Researcher: The surface in question mixes aromatic and aliphatic side chains with acids, bases and amides, spread over helices, strands and loops. How can a nanobody cover the greasy parts without leaving polar groups stranded? The target is a sulfotransferase family protein from Halovibrio salipaludis, possibly a single domain of it.

Target sequence: MQLLVETKKKAFEDLGFPVADQRQAEKLYDSFYFKGEYGPIIEFCKYGQVFQDVPFSCPELFKYLDKYYPGSKFILTIRDDEDQWYKSITRFHAKRYGSHGKTPTAEDLKCARYVRKGFMYNTVKLHGTSDDDPYNEEIMKAHYRKHNSDVYEYFKNRPNDLLVINVSDKNAYQRFINFIGIDSPYTGFPWENRT

Starting nanobody: EVKLVESGGGLVQPGGSLRLSCAASGSIDGIYLMGWYRQTPGKQRDLVADITRNRQAIYGDSVKGRFTISRDNTKNTVYLQMNSLKPEDTAVYYCYGTAVDSPKYWGQGTQVTVSS

The two are predicted to dock like this:
Amino acid sequence: MQLLVETKKKAFEDLGFPVADQRQAEKLYDSFYFKGEYGPIIEFCKYGQVFQDVPFSCPELFKYLDKYYPGSKFILTIRDDEDQWYKSITRFHAKRYGSHGKTPTAEDLKCARYVRKGFMYNTVKLHGTSDDDPYNEEIMKAHYRKHNSDVYEYFKNRPNDLLVINVSDKNAYQRFINFIGIDSPYTGFPWENRT
Amino acid sequence: EVKLVESGGGLVQPGGSLRLSCAASGSIDGIYLMGWYRQTPGKQRDLVADITRNRQAIYGDSVKGRFTISRDNTKNTVYLQMNSLKPEDTAVYYCYGTAVDSPKYWGQGTQVTVSS
């Protein structure tokens, strides 16, 4: 479920998997994730087979999805190090939502129009930063380390249910294909829910 | 902190075999990938093989069919069985490990020499 956004979405679609509507998932994230109301998000997963990015990449939710959908497989994407991760996300947000090549201010995030006006302020909530420094380096890196460690520890005794891949690894696609080919999570869905 | 300790290197004749071991110790719970690179003087390190916790392995092209990597998750140890060794396999072999919170760890290296 936690995937490289464009690469993994297309890879799953090329293999014939129905990838869930990301815009609808983002609306559920915005409305329910930070309230701890996971029910609507869990119900949404009845209507797809592959789920990516927010809210599925966020802390804690994967435990509930594992419980409610036994036999699901999970993919944790990582970077070369927390510095590369931090630089990647801050460069992307600066380009899309910031001013003059700088990371977005709290006001930039509250005024940005993606999904709805102010949706991007959820970045502050997710990372646990503040309006004074929405992209605080140490706080965001701590979030990255904690989430990755929590996911890995949760699946420690079920290594066949979790794939960890580095997006910069030139063998990432081969690892992904090997992982998907080992288990048949594809039986009965999408035919049971769409046909 | 993670420490990687290699063993099993040495001198062997062409066509012979060696088995390398790499044991990980310390804060190892986050290590999801372990493997081997090798380096000859004046060249960059090349992937020899690596293996995930669920034992999926990838091999460098020059060693496919001759080398086998395996993993003992209870001992946090990876093994590299090197068969049909060639003079071109002569190198320093480095164990490496990669953690989910991003650090990469390297061993000190062990020399493998294949000569008559």

Modeller: Shape and polarity have to match together. Nothing here comes from an assay: the structures and all effects on binding are computed. Numbering runs sequentially along each chain, with no antibody scheme. Each step is compared with the baseline, the best design so far.

Researcher: What does I31D do, in the nanobody's CDR1?

Modeller: It ranks worse. The replacement trades a branched hydrocarbon for an acid, which is costly to bury. Neither this variant nor the start has a reliable placement on the target, so no contact explains the result.

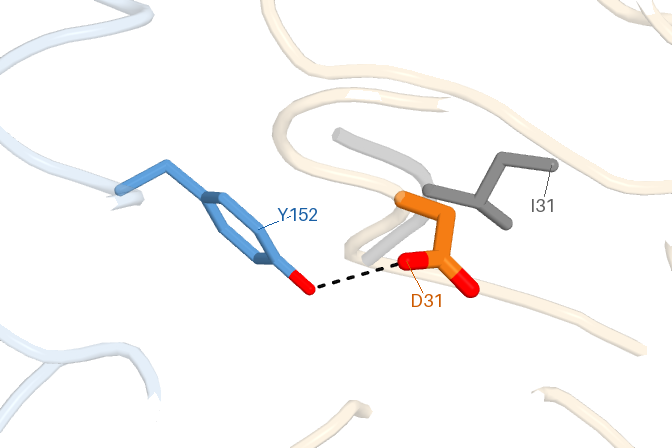
Binder replacement I31D near target Y152, with the old side chain gray, the new one orange and target residues blue. The close-ups each come from a single predicted structure, whose polar contacts are dashed; the text goes by what most predictions agree on, which may be fewer bonds.

Researcher: And L33M in CDR1 with D50E in CDR2?

Modeller: The calculation disfavors the pair. Methionine is more flexible than leucine, and glutamate carries the same charge farther out. The binding geometry stays uncertain, and their effects can't be separated.

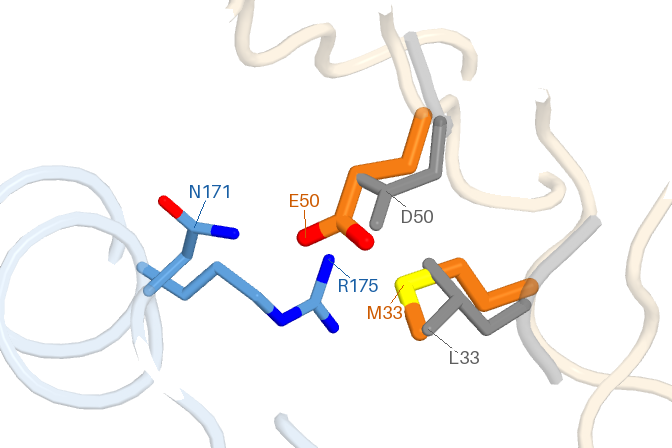
Binder replacements D50E and L33M with target N171 and R175.

Researcher: How about L33V with I58T in CDR2?

Modeller: Predicted binding is weaker. Both reduce hydrophobic bulk, and threonine adds a hydroxyl. That could leave less surface to bury, but there are no dependable contacts to check.

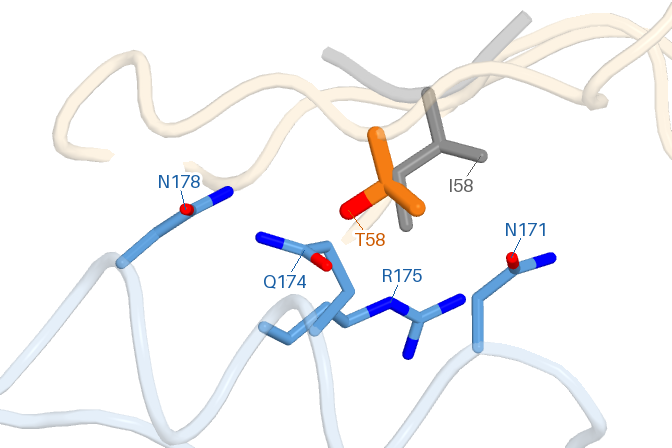
Binder replacement I58T with target N171, Q174, R175 and N178.

Researcher: What about L33W with R53F in CDR2?

Modeller: That is expected to hurt. Two aromatic rings come in and a positive charge goes, yet the nanobody still finds no convincing position.

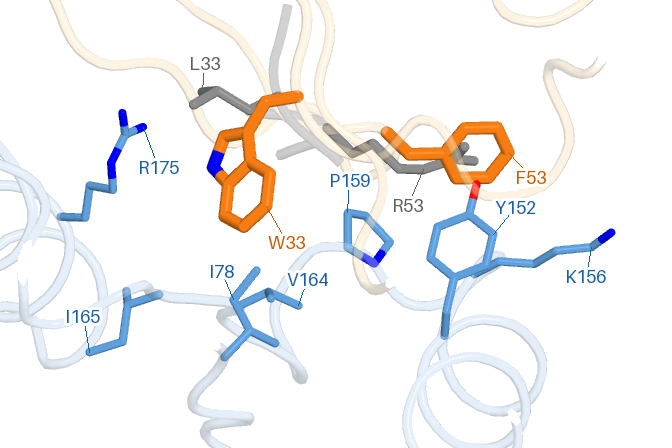
Binder replacements R53F and L33W with target residues including Y152, K156, P159 and R175.

Researcher: In CDR3, how does V100T fare?

Modeller: It ranks worse. Threonine keeps valine's shape but swaps a methyl for a hydroxyl. Nonpolar character may matter here, though the placement is too uncertain to show why.

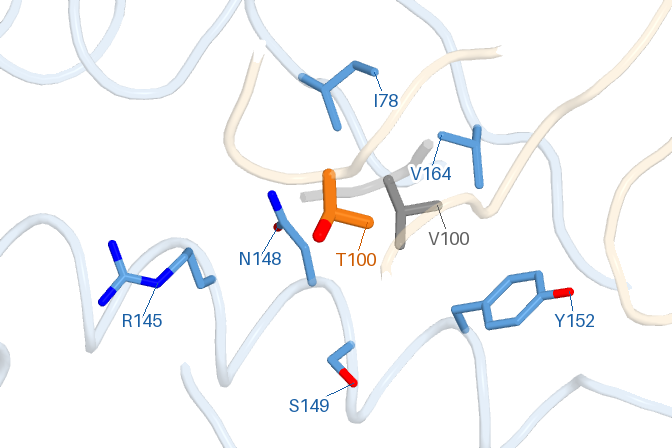
Binder replacement V100T with target residues including R145, N148 and Y152.

Researcher: And I31V in CDR1?

Modeller: The ranking is essentially unchanged, and the docking remains unresolved. Beside the aspartate result, this suggests that the position tolerates losing a methyl better than gaining an acid. I31 stays.

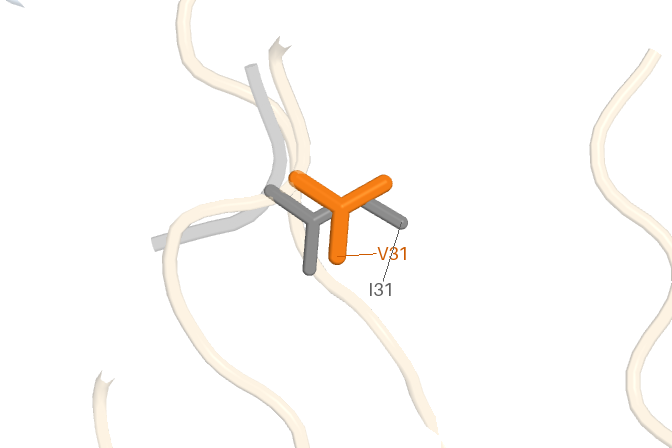
Binder replacement I31V, with no target residue close enough to be drawn.

Researcher: What does I58K do in CDR2?

Modeller: It is disfavored. A compact hydrophobe becomes a long, charged chain, with no trustworthy contacts before or after. The starting sequence is still the baseline.

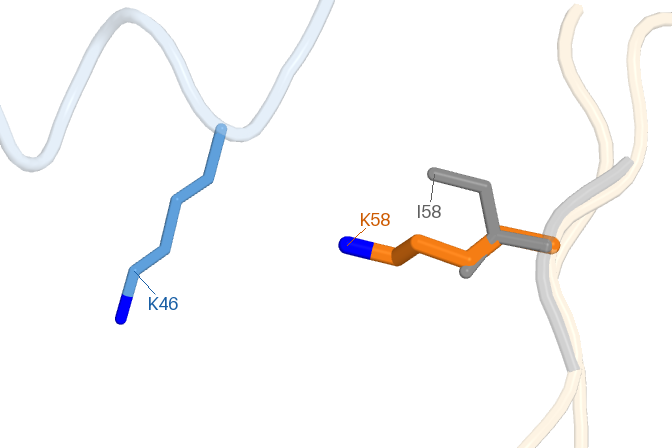
Binder replacement I58K near target K46, with the old binder laid onto the new pose.

Researcher: What about D29A and G30N, both in CDR1?

Modeller: Predicted binding is stronger, and the pair enters the baseline. The nanobody now has a defined placement, in which its N30 hydrogen-bonds to target S149 and its A29 grazes target Y152, both on a helix. Asparagine offers an amide that glycine lacks, while alanine removes a charge beside an aromatic ring. Either could be responsible.

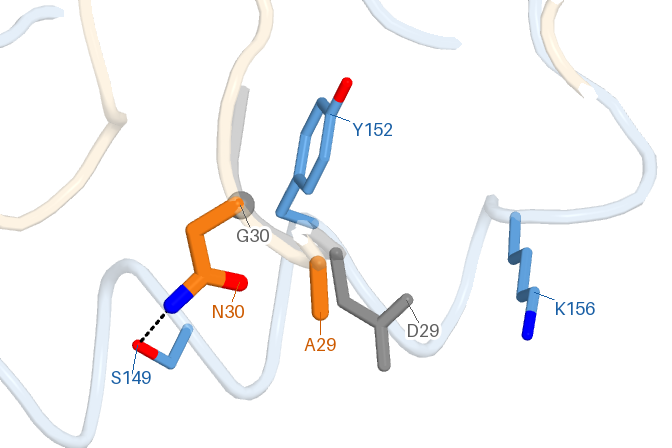
Binder replacements D29A and G30N with target S149, Y152 and K156.

Researcher: How does Y32F compare, in the same loop?

Modeller: It ranks about level. Either ring rests against target I78, Y152 and V164, so the hydroxyl seems dispensable on this hydrophobic patch. Elsewhere, binder S102 loses its contact with target D81. The baseline keeps Y32.

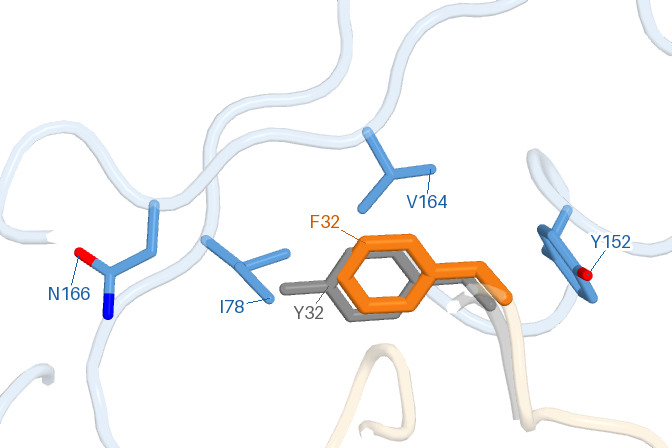
Binder replacement Y32F with target I78, Y152, V164 and N166.

Researcher: And L33Y with N54T in CDR2?

Modeller: Together they rank far worse. In the baseline, binder L33 lies against target R175 and binder N54 against target P159; the variant has no reliable placement. A bulky ring or a branch close to the backbone could spoil those fits, but I can't say which.

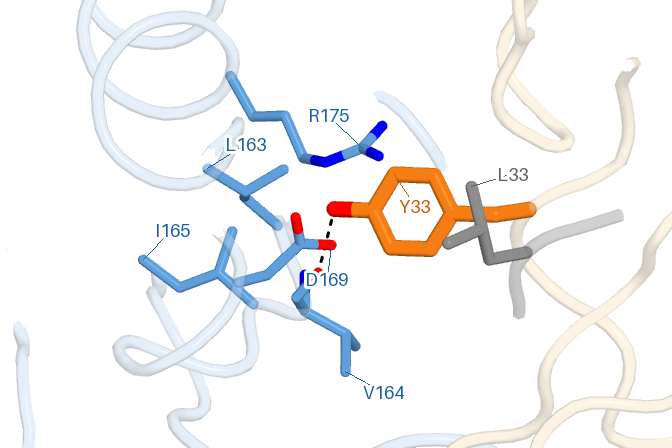
Binder replacement L33Y with target residues including V164, D169 and R175.

Researcher: What happens with L33F and S102H, the latter in CDR3?

Modeller: Predicted binding is much weaker. The model can no longer seat the nanobody, so it supports neither L33's contact with target R175 nor S102's with target D81. Both side chains grow, making crowding plausible at either spot.

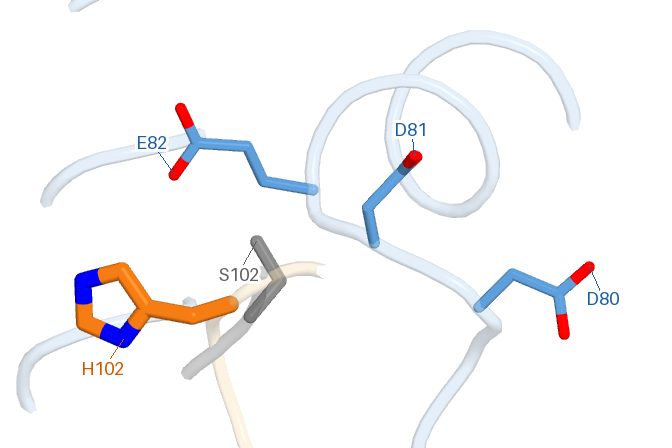
Binder replacement S102H with target D80, D81 and E82.

Researcher: Within CDR2, what about R53G with I58Y?

Modeller: The calculation strongly disfavors them. Binder R53 hydrogen-bonds to the side chain and backbone of target Y152, and leans on that ring and target P159. Binder I58 sits against target N171, Q174 and R175. With the replacements, the placement becomes uncertain. Glycine can't reproduce arginine's reach or side-chain bonds, though the larger tyrosine may also contribute.

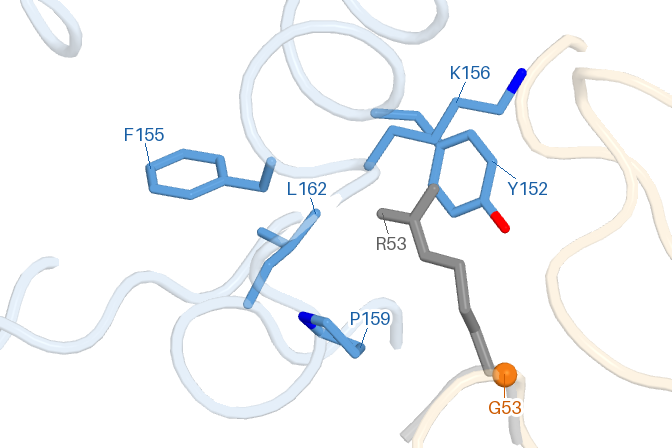
Binder replacement R53G with target Y152, F155, K156, P159 and L162.

Researcher: And N30W in CDR1 with R53I?

Modeller: They are expected to hurt, and no dependable binding geometry remains. Tryptophan displaces the small amide that bonds to target S149. Isoleucine could supply hydrophobic contact near target Y152 and P159, but not arginine's hydrogen bonds. Either loss might account for it.

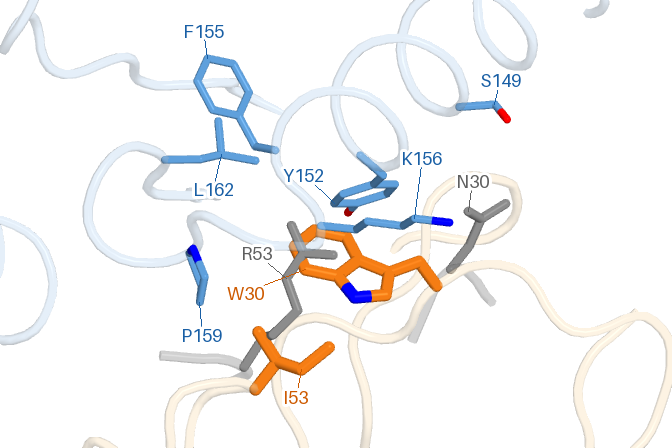
Binder replacements N30W and R53I with target residues including S149, Y152 and P159.

Researcher: How do I31L and D50E fare together?

Modeller: The pair ranks worse. The baseline has a hydrogen bond from the backbone of binder I31 to target Y152, and a salt bridge from binder D50 to target R175. Both could survive chemically, yet the variant doesn't dock convincingly. Branching or reach may matter; neither is tested alone.

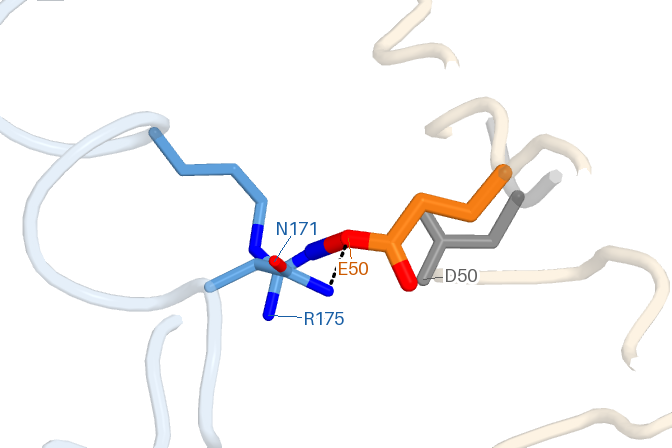
Binder replacement D50E with target N171 and R175.

Researcher: What about Y32F combined with N54L?

Modeller: Predicted binding falls sharply. Without a settled placement, neither the ring's contacts with target I78, Y152 and V164 nor N54's with target P159 can be counted on. Y32F alone is about neutral, so suspicion falls on N54L or the combination. The polar amide may suit that spot better than leucine does.

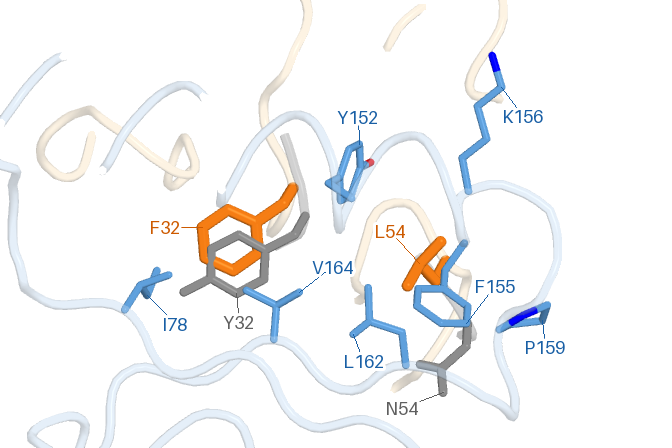
Binder replacements N54L and Y32F with target residues including I78, Y152, P159 and V164.

Researcher: What does D101T do in CDR3?

Modeller: It is favored, and joins the baseline. Aspartate and threonine both lie against target R145, and the aspartate makes no salt bridge there despite its charge. The new contacts are next door: binder S102 gains hydrogen bonds to target Y144 and the backbone of target R79. I infer that a neutral residue lets the loop settle better, perhaps because target D80 and D81 are nearby.

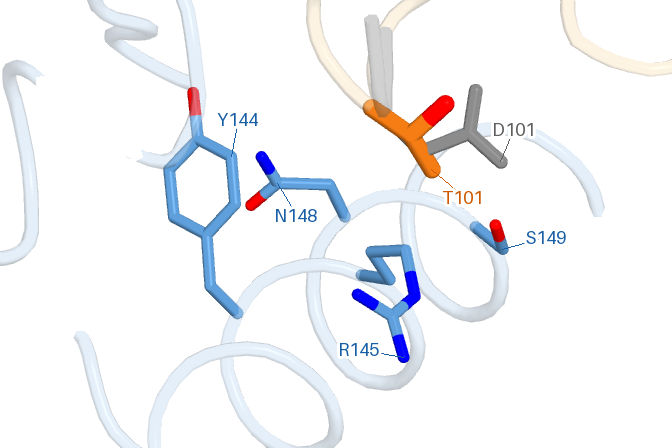
Binder replacement D101T with target Y144, R145, N148 and S149.

Researcher: And A57P in CDR2 with S102G in CDR3?

Modeller: They are expected to help, and both are kept. Binder A57 has no consistent contact, whereas proline brushes target N178. Glycine gives up serine's hydrogen bonds and only skims target I78, R79, D80, D81 and Y144. In exchange, binder T101 nestles against target Y144 and hydrogen-bonds to it through its own backbone, while binder P103 meets target D81. Proline may stiffen CDR2 and glycine may let CDR3 fit closer, but the credit can't be divided.

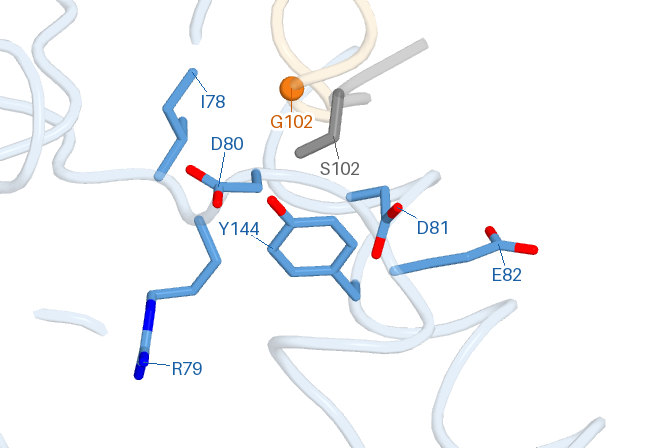
Binder replacement S102G with target I78, R79, D80, D81, E82 and Y144.

Researcher: Which design comes out best overall?

Modeller: The one carrying D29A, G30N, A57P, D101T and S102G. It ranks far better than the start, although confidence in its predicted interface is only moderate.

Its sequence is: EVKLVESGGGLVQPGGSLRLSCAASGSIANIYLMGWYRQTPGKQRDLVADITRNRQPIYGDSVKGRFTISRDNTKNTVYLQMNSLKPEDTAVYYCYGTAVTGPKYWGQGTQVTVSS

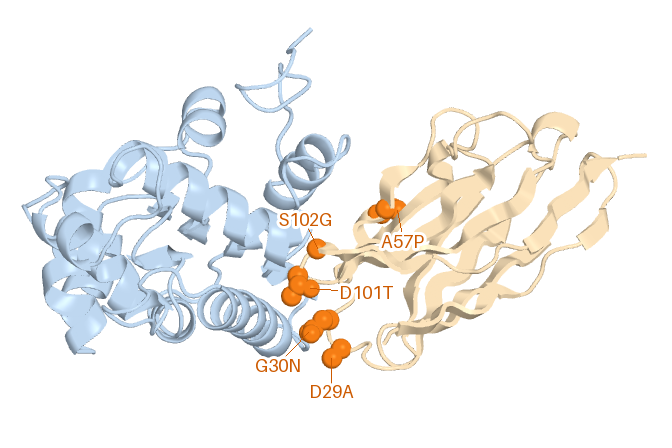
The whole final complex, with the target pale blue, the binder pale orange and side chains that differ from the start as orange spheres.

Researcher: So what does this target want from a binder?

Modeller: The predictions favor an interface built around target Y152. The binder's aromatic at 32, tyrosine or phenylalanine, covers it along with target I78 and V164. Binder V100 adds nonpolar contact and a backbone bond to target N148, while binder R53 and the backbone of I31 supply hydrogen bonds to Y152. On the flanks, the binder's amides fit: N30 at target S149, N54 at target P159 and N160, and Q56 at target N178.

Target R175 is met by the binder's aliphatic L33 and I58 and its short acid D50. Binder K104 forms another salt bridge, with target D169, though it is never varied. In CDR3, the calculation prefers neutral threonine at 101 beside target Y144 and R145, and favors glycine at 102 when paired with proline at 57.

The predictions argue against aspartate at binder 31 or 101, threonine at 100 and lysine at 58. They also discourage replacing L33, D50, R53 or N54, or enlarging 30 or 102, although that evidence comes entirely from paired replacements.